# Nanobody substitutions at the surface of human NXNL2

An arginine on a helix of human nucleoredoxin-like protein 2 (NXNL2) is the most distinctive residue of this site, meeting both aromatic and acidic side chains of the starting binder, a 126-residue nanobody. All structures and outcomes here are computed predictions, untested by experiment.

Target sequence: MVDILGERHLVTCKGATVEAEAALQNKVVALYFAAARCAPSRDFTPLLCDFYTALVAEARRPAPFEVVFVSADGSSQEMLDFMRELHGAWLALPFHDPYRHELRKRYNVTAIPKLVIVKQNGEVITNKGRKQIRERGLACFQDWVEAADIFQNFSV

Starting binder sequence: QLQLVESGGGLVQPGGSLRLSCEASGFTFSDYAMGWYRQAPGKQRELVAFITSGGSTNYADSVKGRFTISRDNAKNTVYLQMNSLRPEDTAIYYCAAGEYTIEYDSGSYEVTYDYWGKGTPVTVSS

Modelled complex:
Amino acid sequence: MVDILGERHLVTCKGATVEAEAALQNKVVALYFAAARCAPSRDFTPLLCDFYTALVAEARRPAPFEVVFVSADGSSQEMLDFMRELHGAWLALPFHDPYRHELRKRYNVTAIPKLVIVKQNGEVITNKGRKQIRERGLACFQDWVEAADIFQNFSV
Amino acid sequence: QLQLVESGGGLVQPGGSLRLSCEASGFTFSDYAMGWYRQAPGKQRELVAFITSGGSTNYADSVKGRFTISRDNAKNTVYLQMNSLRPEDTAIYYCAAGEYTIEYDSGSYEVTYDYWGKGTPVTVSS
């Protein structure tokens, strides 16, 4: 993920800052384009949270997977409230980082929610992450991690 | 894969009622938006109603107040209750399942339907 996020900082739902490179190295990354007042985003976010929790937060061996929320919210407070209410324990681009808009353009995101699964170099593994999670559940991650050429033991 | 099977169609008199059912088999019914479409002879298929995974509903103007869409996630079933039926409601009714989004610039719903049923015929006549 170094190539597309560089030395940027990411934030947690509690407002803590983390280095993007350190948080994302050696992981499959899901770019999650969404907003709090978007009804389809609110409907999908819990499914993504369950998926993430099973792979990472509650797994005996956490999968090499991270979600980066790219907010389309109208304010920092809306973004943070959305993360606290519905999101899993993943990361986000800071609300004031204009790179949110550059990522939307780079991945041609015209409608939300959108879940784009990318390699470390930003190359798209799939832009149909919502559909794959909905239809295949946790099984779809095996395809993603294989496509990313990441070899790490994990459970689930 | 998700499969959709409609039932409940038939012949009914004007002013009567029918309840259509669409049973889904396969993965994760509760995460789909579900819709009812209809196609009368010689006409294009048109939206009747849809219901989001979160339970929000939308209706065509021609059926508002007469038709009600609902879903039962425990039974993997979506329903269309059709009351006060008219001859112009005569059509083949199709169930559809898909993914919904909000267009970034317009704020409008967009639905991409991945799955369609084979349809159930409804005839309203004396």

Numbering is sequential along each chain and follows no antibody scheme. The arginine, target R134, lies against binder F27, D31 and Y32 in CDR1 and forms salt bridges with binder E99 and D114 in CDR3. CDR3 also runs along a target loop, where binder I102 and Y104 make backbone hydrogen bonds with target I112 and T110. Each variant is built from and compared with the baseline, the best design so far.

## T to L at position 101

The binder is modified by T to L at position 101, and its predicted affinity falls. This CDR3 threonine rests against target A111 and I112, whereas the leucine variant cannot be placed reliably. A larger side chain may crowd the loop. The starting design remains the baseline.

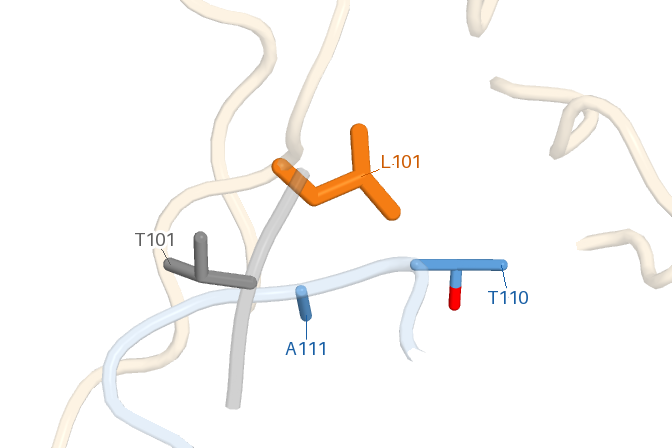
T to L at position 101 near target T110 and A111, with the old binder laid onto the new pose, the old side chain gray, the new one orange and target residues blue. Each close-up shows one of several predicted models, with close polar atoms joined by dashes; some don't hold up in repeat predictions, and the text doesn't count them.

## Y to M at position 104

The variant with Y to M at position 104 shows improved predicted binding. Methionine keeps the backbone hydrogen bond and the packing against target R104 and T110, while trading target A72 for I112. Its flexible, nonpolar chain plausibly suits the isoleucine. This variant becomes the baseline.

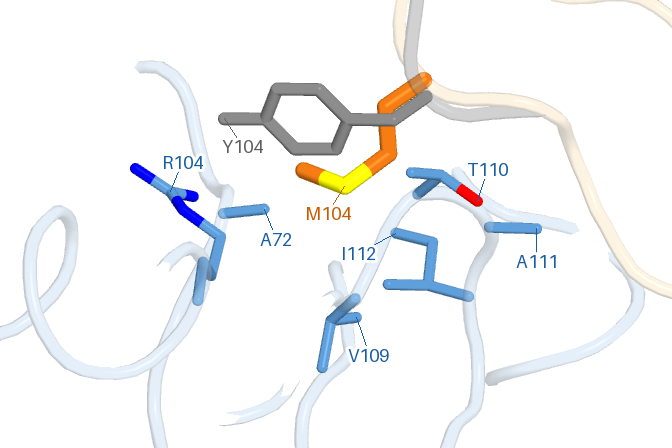
Y to M at position 104, with target A72, R104 and V109 through I112.

## M to W at position 104 and S to T at position 108

Modelled binding after M to W at position 104 and S to T at position 108 is probably worse than that of the baseline. Tryptophan reaches target A72 but stops packing against T110, and binder D114 loses its packing against target K131. Binder position 108, also in CDR3, makes no lasting contact in either form. Neither substitution is kept.

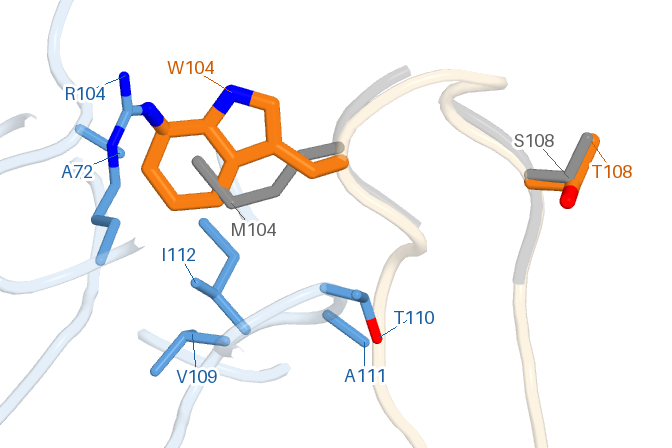
M to W at position 104 and S to T at position 108, with target A72, R104, T110 and I112.

## E to T at position 103, M to W at position 104 and E to Y at position 110

Together, E to T at position 103, M to W at position 104 and E to Y at position 110 are predicted to reduce affinity. Tryptophan adds target F33, A72 and V109, the new tyrosine leans on target A111, and binder position 103 still only grazes the loop. Binder D31 gains salt bridges, while packing is lost between binder T101 and target I112 and between binder D114 and target K131. Broader contact does not ensure a better prediction, and the baseline stands.

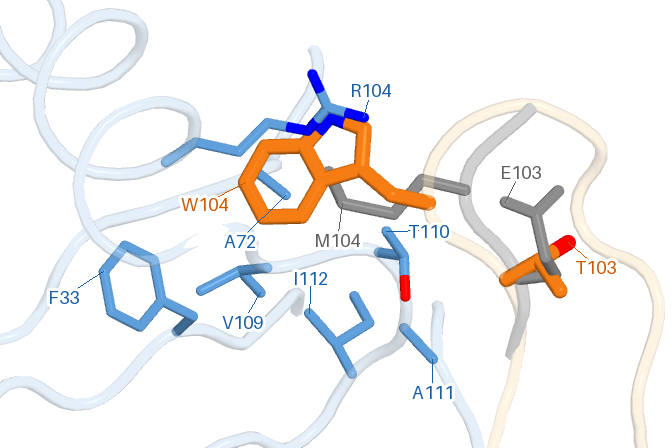
M to W at position 104 and E to T at position 103, with target F33, A72, R104 and V109 through I112.

## F to Y at position 50 and M to W at position 104

With F to Y at position 50 and M to W at position 104, computed affinity falls sharply. Binder F50, in CDR2, has no persistent target contact, and the variant's pose is too uncertain for contacts to explain the loss. Both substitutions are dropped.

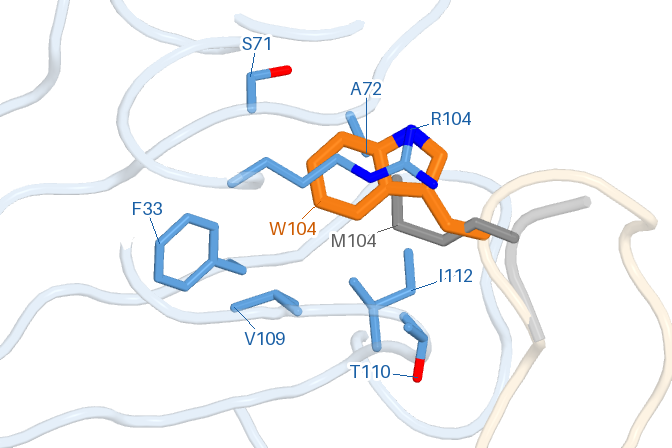
M to W at position 104, with target F33, S71, A72, R104 and I112.

## T to S at position 101 and M to W at position 104

The variant with T to S at position 101 and M to W at position 104 shows slightly improved predicted binding. Serine, lacking threonine's methyl group, leaves target I112 and forms a hydrogen bond with target R130. Tryptophan retains methionine's contacts and adds target A72 and V109, while binder D105 gains a salt bridge with target R104. The smaller residue may help the loop accommodate the large ring, though neither effect is isolated. Both substitutions enter the baseline.

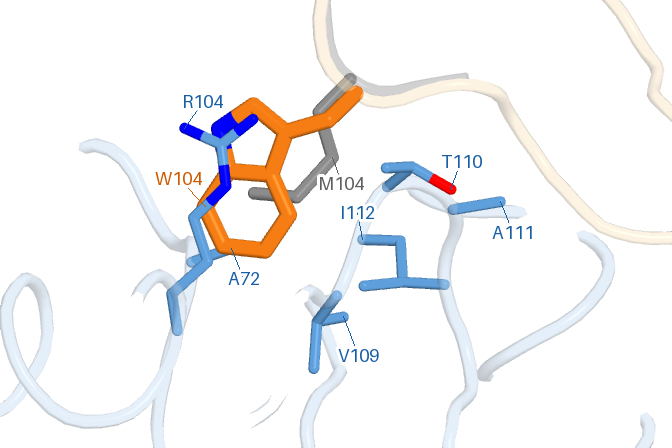
M to W at position 104, with target A72, R104 and V109 through I112.

## S to T at position 101 and E to Q at position 110

Predicted binding after S to T at position 101 and E to Q at position 110 is worse than that of the baseline. Threonine settles against target I112 and P113 without serine's hydrogen bond to target R130, which also loses packing from binder E99 and a hydrogen bond from the backbone of binder Y100. Binder position 110 loses its charge and still only brushes target A111. A looser hold on the arginine may contribute, and the baseline is unchanged.

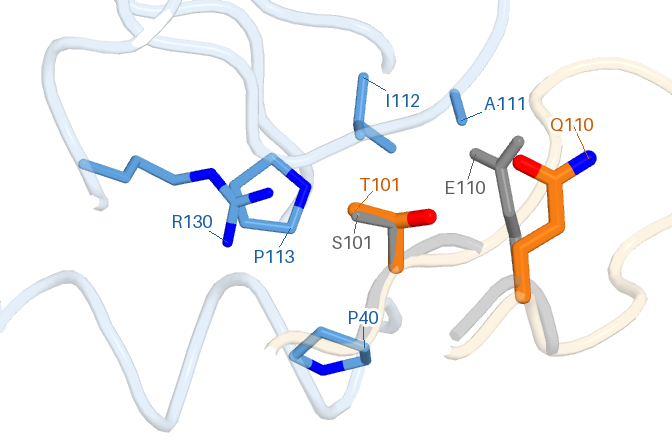
S to T at position 101 and E to Q at position 110, with target A111, I112, P113 and R130.

## S to R at position 53 and S to T at position 101

Compared with the baseline, S to R at position 53 with S to T at position 101 is predicted to reduce affinity greatly. The CDR2 serine skims target D43, and the arginine bonds to that residue's backbone without pairing with its charge. Threonine exchanges target R130 for I112. Binder Y100 loses its packing against target D43 and its backbone bond to target R130, suggesting a disturbed CDR3. Neither substitution is retained.

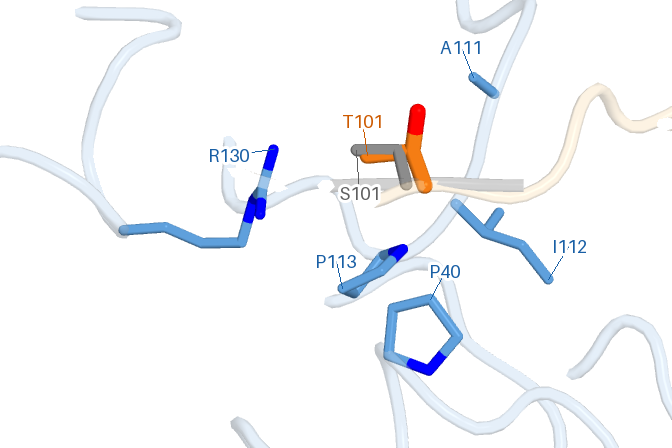
S to T at position 101, with target P40, A111, I112 and R130.

## S to T at position 101 and T to Y at position 112

The binder takes S to T at position 101 and T to Y at position 112, and its expected affinity drops steeply. Binder T112, in CDR3, does not engage the target consistently, and no dependable pose emerges for the variant, so the cause is unresolved. The baseline stays.

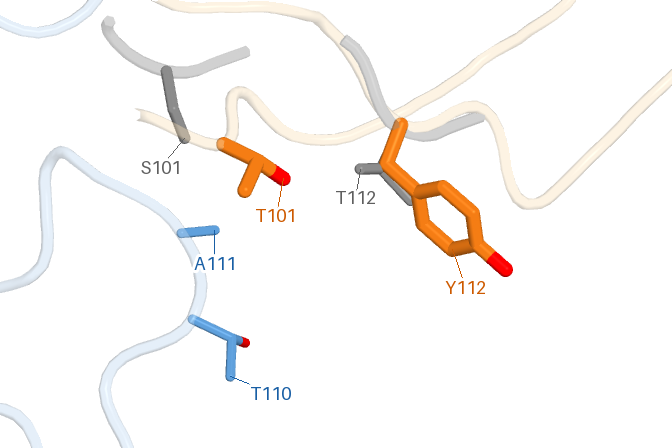
S to T at position 101 and T to Y at position 112 near target T110 and A111, with the old binder laid onto the new pose.

## E to D at position 99 and S to T at position 101

The variant with E to D at position 99 and S to T at position 101 shows reduced predicted binding. Aspartate keeps the salt bridges with target R130 and R134 but no longer lies against them. Threonine touches only target I112, and binder Y100 loses target D43. Glutamate's extra length may matter alongside its charge, and the pair is discarded.

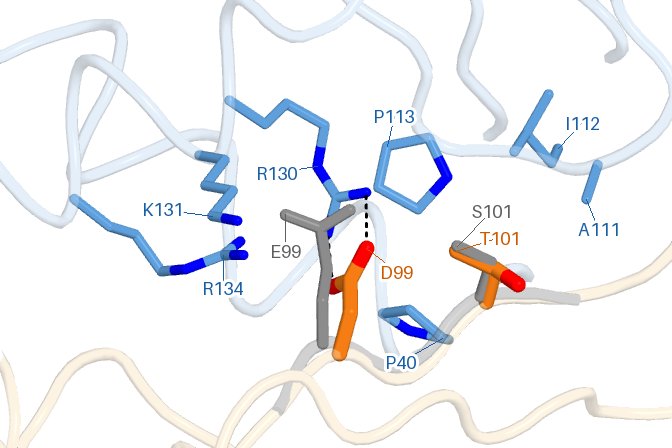
E to D at position 99 and S to T at position 101, with target I112, R130 and R134.

## S to R at position 56 and S to T at position 101

Modelled binding after S to R at position 56 and S to T at position 101 is better than that of the baseline. Where the CDR2 serine has no stable contact, arginine meets target A39 and forms a salt bridge with target D43, which binder Y100 releases. Threonine again contacts target I112, and binder D31 gains packing against target F44 and salt bridges with target R130 and R134. The new charge pairs may outweigh the losses. Both substitutions are carried forward.

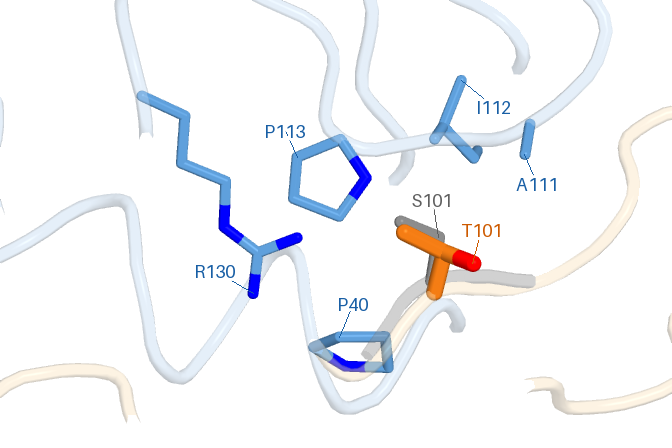
S to T at position 101, with target P40, A111, I112 and R130.

## R to S at position 56 and Y to F at position 109

Combining R to S at position 56 with Y to F at position 109 is predicted to enhance affinity slightly. The arginine's contacts disappear, but binder Y100 regains target D43 and binder T101 regains target A111. In CDR3, phenylalanine lightly touches target P40, where the baseline's tyrosine makes no regular contact. Binder R56 and Y100 appear to be alternative partners for the same aspartate. This variant becomes the baseline.

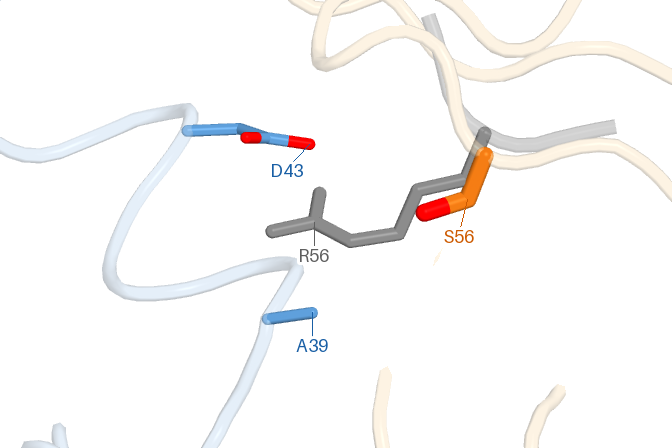
R to S at position 56, with target A39 and D43.

## F to W at position 109

With F to W at position 109, predicted affinity probably falls. The larger ring sits against target A39 and P40, where phenylalanine only grazes the proline, so the contacts do not explain the result. Phenylalanine stays.

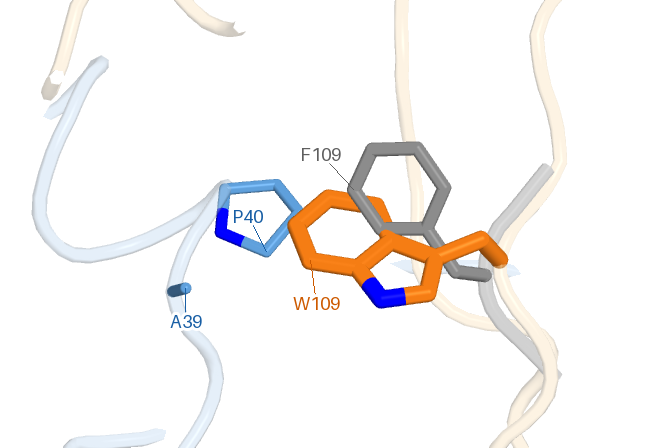
F to W at position 109, with target A39 and P40.

## D to P at position 105 and F to Y at position 109

The variant with D to P at position 105 and F to Y at position 109 shows essentially unchanged predicted binding. Proline removes a CDR3 salt bridge with target R104, and tyrosine loses the light touch on target P40. Binder E99 loses its salt bridge with target R130, and binder Y100 releases target D43. New packing of binder Y32 against target E135 and binder W104 against target A35 may compensate. The baseline is retained.

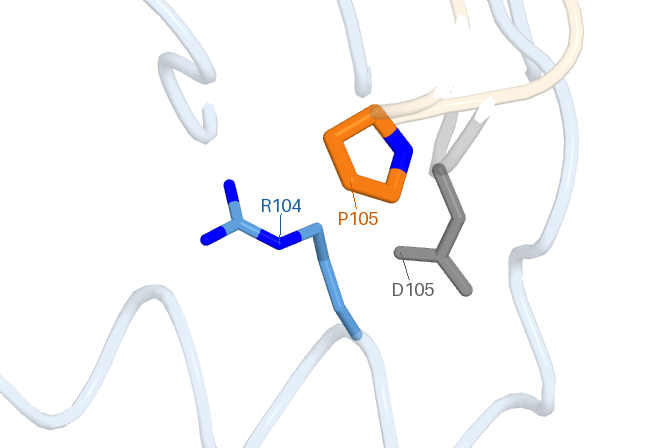
D to P at position 105, with target R104.

## What the target favors

The best design comes from the variant with R to S at position 56 and Y to F at position 109. It differs from the start only by Y to W at position 104 and Y to F at position 109, yet is predicted to bind far better, with a confidently modelled interface.

Final binder sequence: QLQLVESGGGLVQPGGSLRLSCEASGFTFSDYAMGWYRQAPGKQRELVAFITSGGSTNYADSVKGRFTISRDNAKNTVYLQMNSLRPEDTAIYYCAAGEYTIEWDSGSFEVTYDYWGKGTPVTVSS

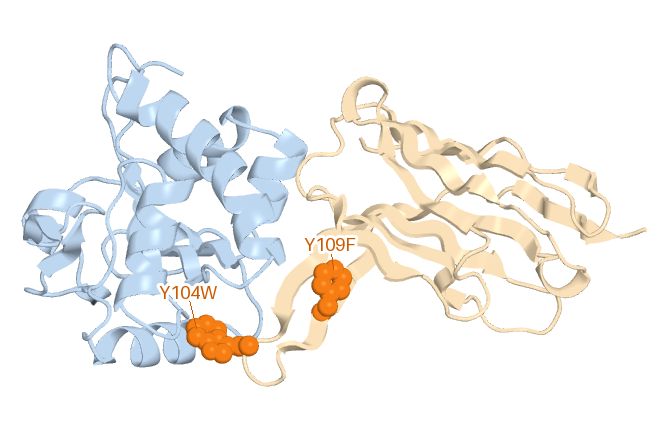
The final complex, with the target pale blue, the binder pale orange and the side chains that differ from the start as orange spheres.

The predictions favor a CDR3 that pairs its backbone with target T110 and I112 through binder positions 104 and 102. At position 104 they favor a hydrophobic side chain that reaches target I112, either methionine or, depending on the accompanying substitutions, tryptophan. Small threonine or serine suits position 101, and phenylalanine suits position 109. Acidic binder D31, E99 and D114 complement target R130, K131 and R134, while binder Y100 bonds to target D43 and binder Y32 and Y115 to target E135.

The predictions disfavor leucine at binder position 101 and probably tryptophan at 109. Tyrosine at binder position 50 or 112, arginine at 53 and aspartate at 99 also warrant caution, although each appears only alongside another substitution.